Biochemist: The target is an MPN domain-containing protein from Chloroflexota: MSFQKTISDQILLPIKIQRRLLAELINHSLEDDPNESCGLLLGTGDDADELHRMSNIADKPISRFTMDSDELLKAQEKVNKTKREFVAIYHSHTFTQGYPSKTDIKNAVAVASIATRHVIVSLVEKTRPVVRAFSINGDSVVTELVIETDGEPYRASD

The starting binder is a nanobody: EVQLLESGGGEVQPGGSLRLSCAASGFDFRLSTMSWYRQAPGKQREWVSVIVLFGYTDYAESVKGRFTISRDNAKNTLYLQMSSLRAEDTAVYYCAKARGVFFPFDPEDYLYWGQGTLVTVKP

This is the structural model for those sequences.
């Protein structure tokens, strides 16, 4: 049973990311710092079971990210072969908090057919990375998701 | 080698229509995010429309409802169908290929540009 809370008096939806994947996500983001990291969480429904790193090929990767189309096609082939899907797209913010930027929101709307969930790692405090998750719909409405790890809600201080 | 070649420009009366084409080679066209830009004399290049890898399209507010971006993957060709043309649409039109899958808003995030095709809407 996923945890459900009211969104503004409504139920909040979870994304399930086990502690080992959160650790890998943070490690990738620290490895690429000061460039933004990016990649995919693979799995089924809202349950991620693998982190798939992608190259950030943006012109100014300190403050932007984009993915290579050949790498994305190969990732798509992988999830098709294993009967999985993209649970979320992730990237890091190396100098800002973990809320999506205007650019992030526009890109999320444009690629909603790939994934509607987005996970952002903030390295504004590099010794205390913060991971947040969002659903971004076609109307550019940003709804924060509860990250569920090992059956418990994620807390950044943990 | 990546090449983008625009065609279909010309002179047209106000309210008329034109279809621009951008013939592409040197990359996998199906896997590309591409835009049209335009540049009027004495002005900066401005974004007109985008088509993203999986078919999402968007338009500058000034052209919404009048312009339609599309592509033909079999012909490796990007199109811009322009209708209800106005004098302020007069510009050199460029197609451009984005660096990656996401829609970039800055021209710096476009790797390759065509040479342009001139559209003149008579006063």

How does it sit?

Structural biologist: The structures and binding effects here are plausible, but all are computed, not measured. Numbering runs sequentially along each chain, without an antibody scheme. The binder's CDR3 lies along a target loop, with its Val101 and Phe102 reaching toward the neighbouring helices. CDR2 rests against target Val109, Ala110 and Ile114, and CDR1 meets target Leu73. This design is our template until a better one replaces it.

Biochemist: The first trial is F102H with E108Y. Binder Phe102 touches target Phe65, Thr66, Asn107 and Val111, while binder Glu108 pairs with target Lys60 near Asp59. Is that bad news for binding?

Structural biologist: Neither good nor bad, by prediction, so the template stays. Histidine keeps the ring's contacts except target Val111. Tyrosine gives up both a salt bridge and a like-charge repulsion, which may cancel out.

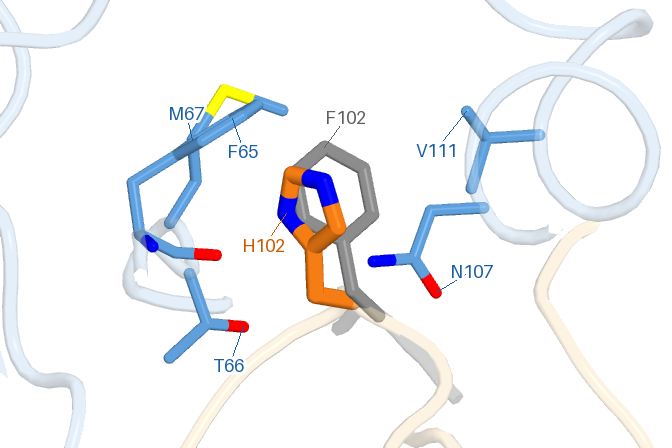
F102H, with the old side chain gray, the new one orange, and target Phe65, Thr66, Asn107 and Val111 blue. Each close-up shows one of several predicted models, with close polar atoms joined by dashes; the text goes by what most predictions agree on, which may be fewer bonds.

Biochemist: Binder Arg99 lies against target Ile57 and Ala58 and forms a salt bridge with Asp59. With R99M alone, would binding remain the same?

Structural biologist: No, it is predicted to decrease. The variant has no reliable pose, but losing the positive charge may hurt while acidic binder residues remain near target Asp59.

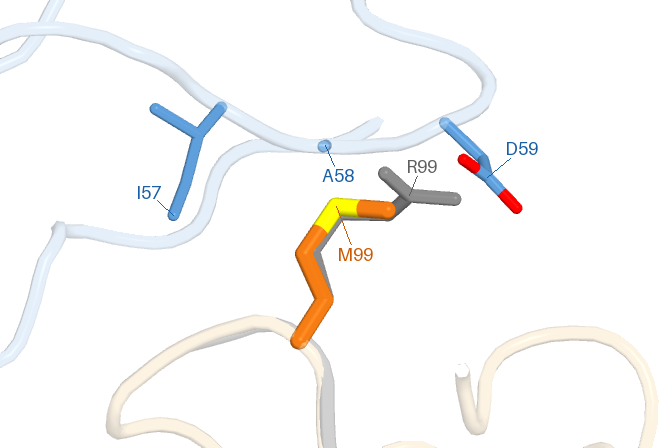
R99M beside target Ile57, Ala58 and Asp59.

Biochemist: Binder Leu31 touches target Leu73, binder Val52 touches target Ala110, and binder Pro107 has no steady partner. Does the L31I, V52N, P107E variant bind more tightly?

Structural biologist: Yes, far more tightly in the prediction, and it becomes the template. Ile31 rests on target Ser69 and Asp70, hydrogen-bonding to Ser69 through its backbone. Asn52 bonds to the backbone of target Ala110, which valine's side chain cannot do, while binder Glu107 finds no lasting contact. Binder Phe54 also gains target Val111, and binder Phe102 gains target Met67. The new bonds probably help, but no mutation can take sole credit.

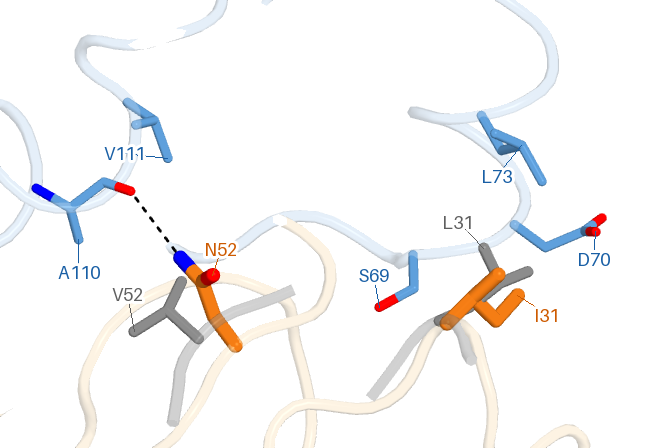
L31I and V52N with target Ser69, Asp70, Leu73 and Ala110.

Biochemist: I31L, F54G and D106F alter that isoleucine, the ring covering target Leu72, Val111 and Ile114, and the aspartate paired with target Arg64. Should this set be avoided?

Structural biologist: Yes, predicted binding drops sharply. Leucine loses the bond to target Ser69, glycine only grazes target Ser113, and phenylalanine meets target Arg64 without a charge to pair. Any of these losses could contribute.

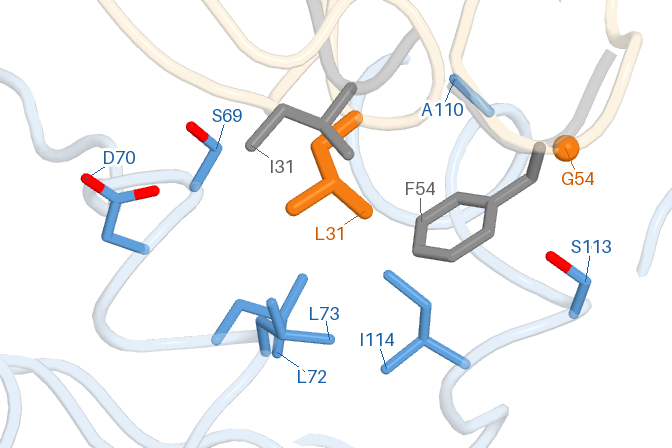
I31L and F54G with target Ser69, Leu72, Leu73 and Ile114.

Biochemist: Binder Gly100 brushes target Ile57, Thr66, Met67 and Ser69. Binder Phe103 rests on target Ala110, its backbone bonded to Asn107. What's the outcome of G100E with F103H?

Structural biologist: A large predicted reduction. Both new residues make only glancing contact, and binder Ile31 and Arg99 lose some of their hold. A side chain at position 100 may displace the loop, though the histidine could share responsibility.

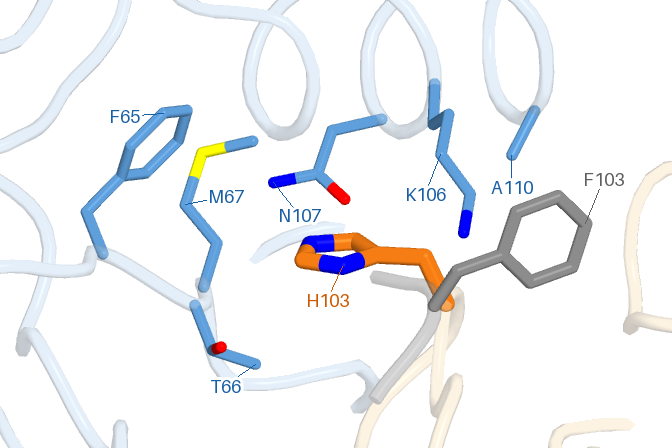
F103H near target Lys106, Asn107 and Ala110.

Biochemist: Binder Val101 nestles against target Met67, Ser69 and Leu72, with backbone hydrogen bonds to Thr66 and Met67. Is V101K bad news?

Structural biologist: Yes, predicted binding is far weaker. No dependable pose emerges, but a long, charged side chain probably suits this largely nonpolar spot poorly.

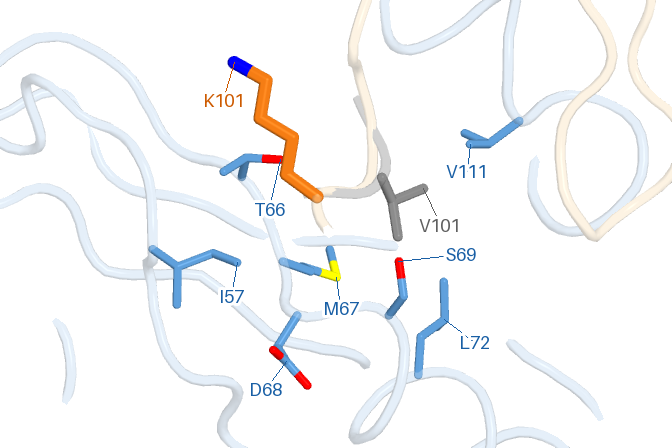
V101K among target Thr66, Met67, Ser69 and Leu72.

Biochemist: F54L, F102E and F105Y change the two rings meeting target Val111 and the one on target Lys106. Would binding stay the same?

Structural biologist: No, it is expected to fall steeply, and the binder cannot be placed with confidence. Burying a charge at position 102 is one plausible cause.

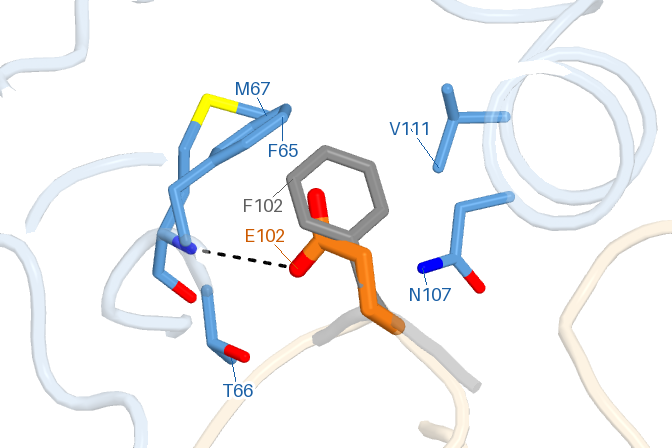
F102E with target Phe65, Met67, Asn107 and Val111.

Biochemist: V101A, F102E and F103L replace side chains touching target Leu72, Phe65 and Ala110, respectively. Does this variant bind more tightly than the template?

Structural biologist: No, modelled binding is much weaker. Leucine preserves its predecessor's contacts, but alanine no longer reaches target Leu72. Glutamate bonds to the backbone of target Met67 yet loses Phe65 and Val111, suggesting that a polar bond is poor compensation for hydrophobic packing here.

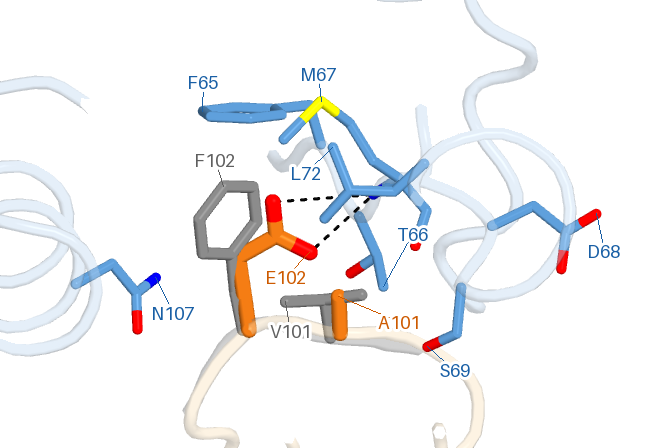
F102E and V101A with target Phe65, Thr66, Met67 and Leu72.

Biochemist: Binder Gly100 skims the target loop, and binder Phe105 leans on target Lys106. Should G100N with F105W be avoided?

Structural biologist: Yes, computed binding drops heavily. Both residues grow, so crowding is possible, but there is no trustworthy pose to show it.

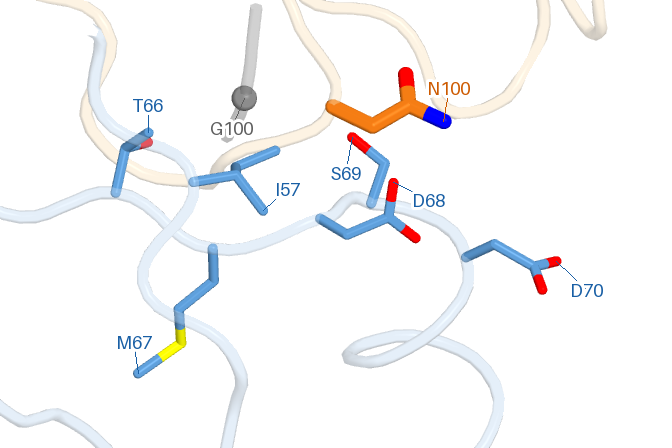
G100N, laid onto the template's pose, near target Ile57, Thr66, Met67 and Ser69.

Biochemist: In CDR2, Tyr56 covers target Val109 and Ala110. What does Y56V do to binding?

Structural biologist: It brings a predicted reduction. Valine hardly reaches target Ala110, and binder Phe103 loses its bond to target Asn107, although binder Glu108 gains a salt bridge with target Lys60. Valine seems too short to cover this helix.

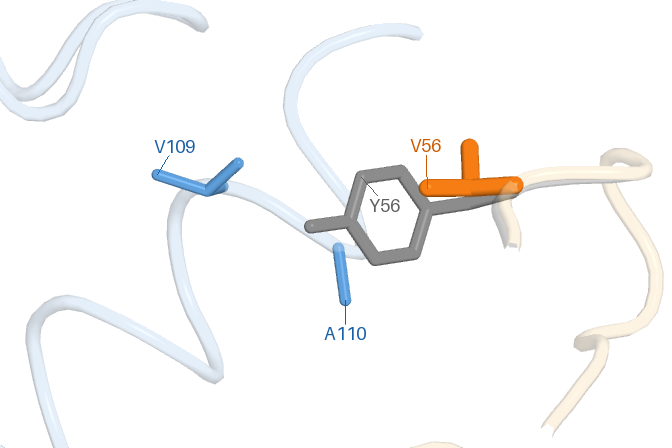
Y56V beside target Val109 and Ala110.

Biochemist: Binder Gly100 and Val101 lie along target Thr66 and Met67, and binder Asp109 pairs with target Arg64. Are G100E, V101G and D109E together bad news?

Structural biologist: Yes, the predicted loss is large. Glu100 just brushes target Ile57, Gly101 has only a backbone bond to target Ser69, and binder Glu109 has no stable partner. Contacts shift in the other CDRs too, so the binder may have slipped without its central backbone pairing.

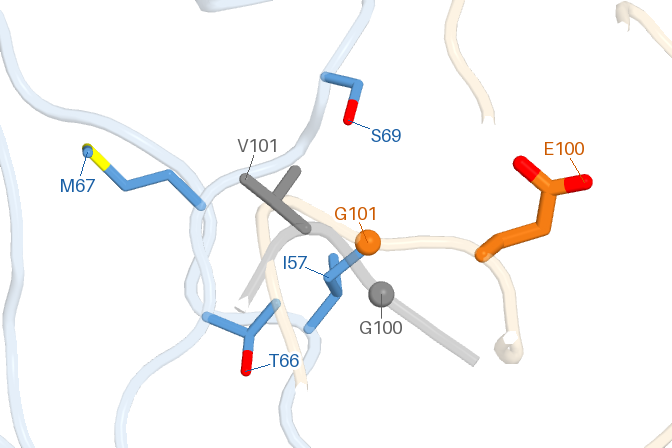
V101G and G100E, with the old binder laid onto the new pose, near target Ile57, Thr66, Met67 and Ser69.

Biochemist: Back to binder Arg99, on target Ile57, Ala58 and Asp59. If R99Y were the only difference, would binding hold steady?

Structural biologist: No, it decreases greatly in the prediction. Tyrosine touches and hydrogen-bonds to target Asp59 but leaves Ile57 and Ala58. Losing both that packing and the charge may outweigh the new salt bridges from binder Glu108 to target Lys60 and Arg64.

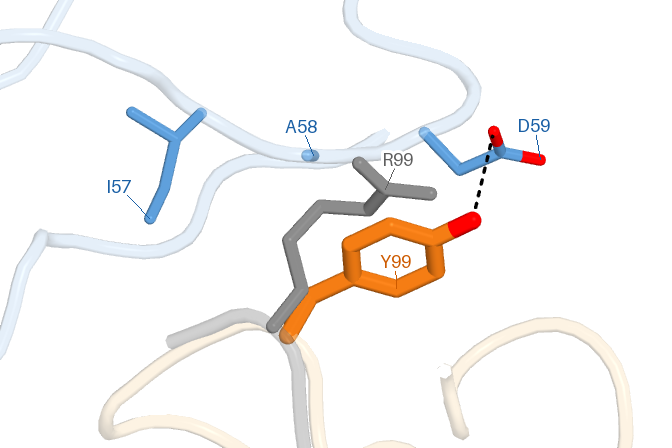
R99Y beside target Ile57, Ala58 and Asp59.

Biochemist: I31T, G100Y and F103Y change the isoleucine on target Ser69 and Asp70, the glycine skimming the target loop, and the ring on target Ala110. Is binding tighter?

Structural biologist: No, it is predicted to be far weaker. Thr31 moves to target Leu73, Tyr100 engages target Ala58, Asp59 and Thr66, and Tyr103 meets target Arg64 and Thr103. Meanwhile, binder Val101 loses its backbone bond with target Met67, so the new contacts may come at the expense of the loop's alignment.

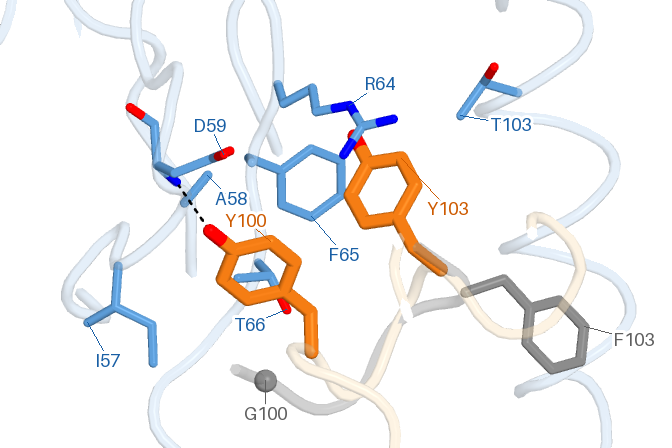
G100Y and F103Y with target Ala58, Asp59, Arg64, Thr66 and Thr103.

Biochemist: G100A and F102L alter that same glycine and the ring between target Phe65 and Val111. Should the pair be avoided?

Structural biologist: Yes, expected binding falls a long way, and the pose is uncertain. Even a methyl group may be too much at position 100, or leucine may fill the ring's space poorly.

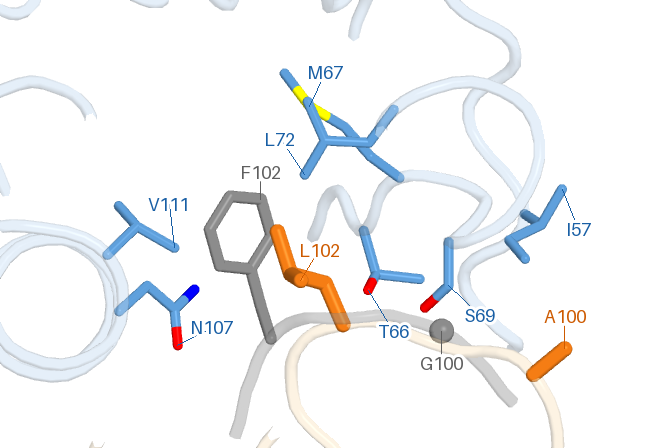
F102L and G100A with target Ile57, Thr66, Met67 and Val111.

Biochemist: What's the outcome of F54L, V101G and F102G? Between them, the old residues cover target Phe65, Met67, Leu72, Val111 and Ile114.

Structural biologist: A large computed reduction, with no convincing placement. Two glycines remove side chains and add flexibility, which probably undermines the centre of the interface. The leucine's part is unclear.

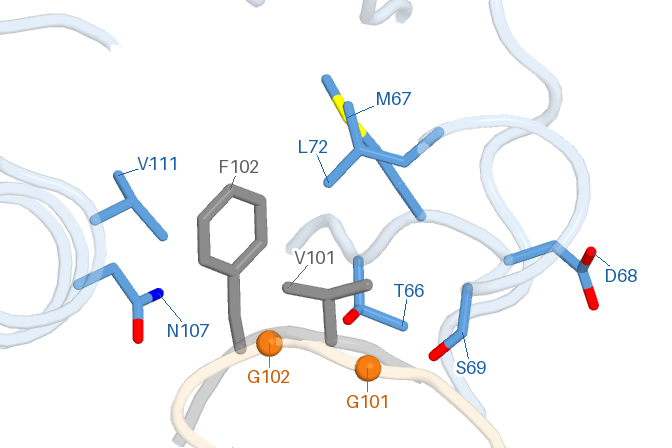
F102G and V101G, laid onto the template's pose, near target Met67, Leu72 and Val111.

Biochemist: Binder Phe103 still touches target Ala110 and bonds to Asn107. Is F103Y on its own bad news?

Structural biologist: No, it's good news for predicted binding, and this becomes the template. Tyrosine keeps target Ala110 and adds Lys106, where its backbone bond now goes. A ring with a polar tip may suit this partly polar helix. The earlier loss involving F103Y therefore probably arose from its companions or the combination.

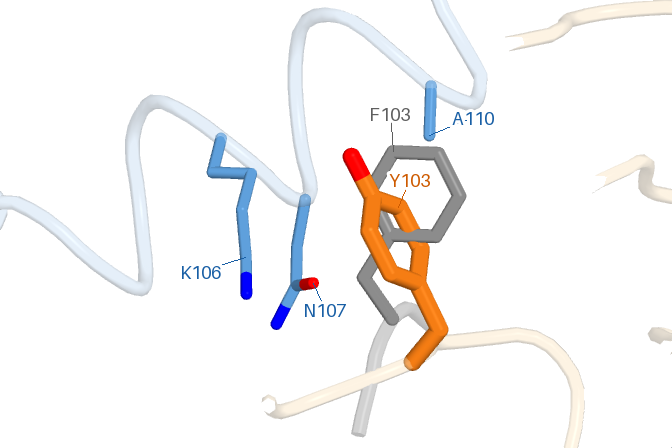
F103Y with target Lys106, Asn107 and Ala110.

Biochemist: Binder Arg99 contacts target Ile57, Ala58 and Asp59. Binder Asp109 pairs with target Arg64 and bonds to the backbone of target Asp59, close to its negative charge. With R99I and D109N, would binding remain the same?

Structural biologist: No, it is predicted to increase, and both mutations are kept. Ile99 rests on target Ile57, while binder Asn109 has no steady contact. Binder Phe102 gains target Ile89 and Ile114, although binder Phe54 and Val101 give up some packing. Removing the repulsion at position 109 may make arginine's charge dispensable, but neither mutation is tested alone.

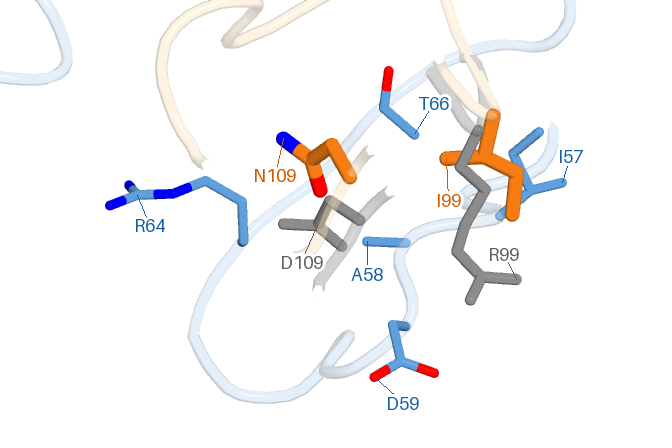
R99I and D109N with target Ile57, Asp59 and Arg64.

Biochemist: Which design is best overall?

Structural biologist: The one carrying L31I, V52N, R99I, F103Y, P107E and D109N: EVQLLESGGGEVQPGGSLRLSCAASGFDFRISTMSWYRQAPGKQREWVSVINLFGYTDYAESVKGRFTISRDNAKNTLYLQMSSLRAEDTAVYYCAKAIGVFYPFDEENYLYWGQGTLVTVKP

It is predicted to bind far better than the start, with a confidently modelled interface. In this model, binder Tyr103 lies against target Arg64, Phe65 and Thr103, hydrogen-bonding to target Asp104 and, through its backbone, Asn107.

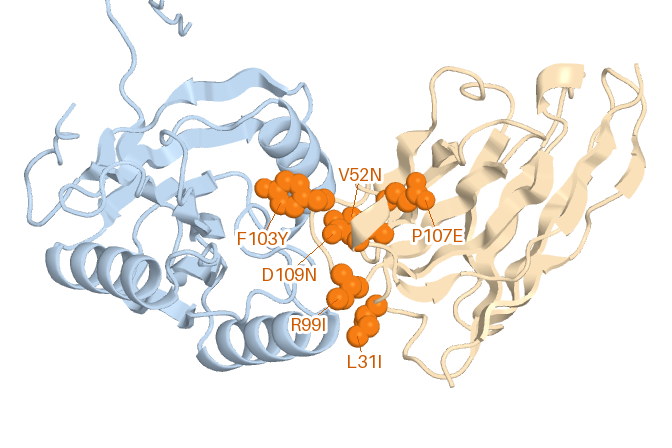
The final complex, with the target pale blue, the binder pale orange and side chains that differ from the start as orange spheres.

Biochemist: So what does this target want from a binder?

Structural biologist: The predictions favor a CDR3 whose backbone bonds to target Thr66 and Met67, with glycine at 100, a compact hydrophobic valine at 101, an aromatic ring at 102 and tyrosine at 103. Around that core, they favor rings at 54 and 56 against the target helix, Ile31 with Asn52, and Ile99 with Asn109. The best design also keeps Phe105 on target Lys106 and Asp106 paired with target Arg64.

They disfavor lysine at 101, valine at 56, and methionine or tyrosine alone at 99. Every combination that enlarges Gly100 or removes the ring at 54 or 102 also fares far worse, though those mutations are never isolated.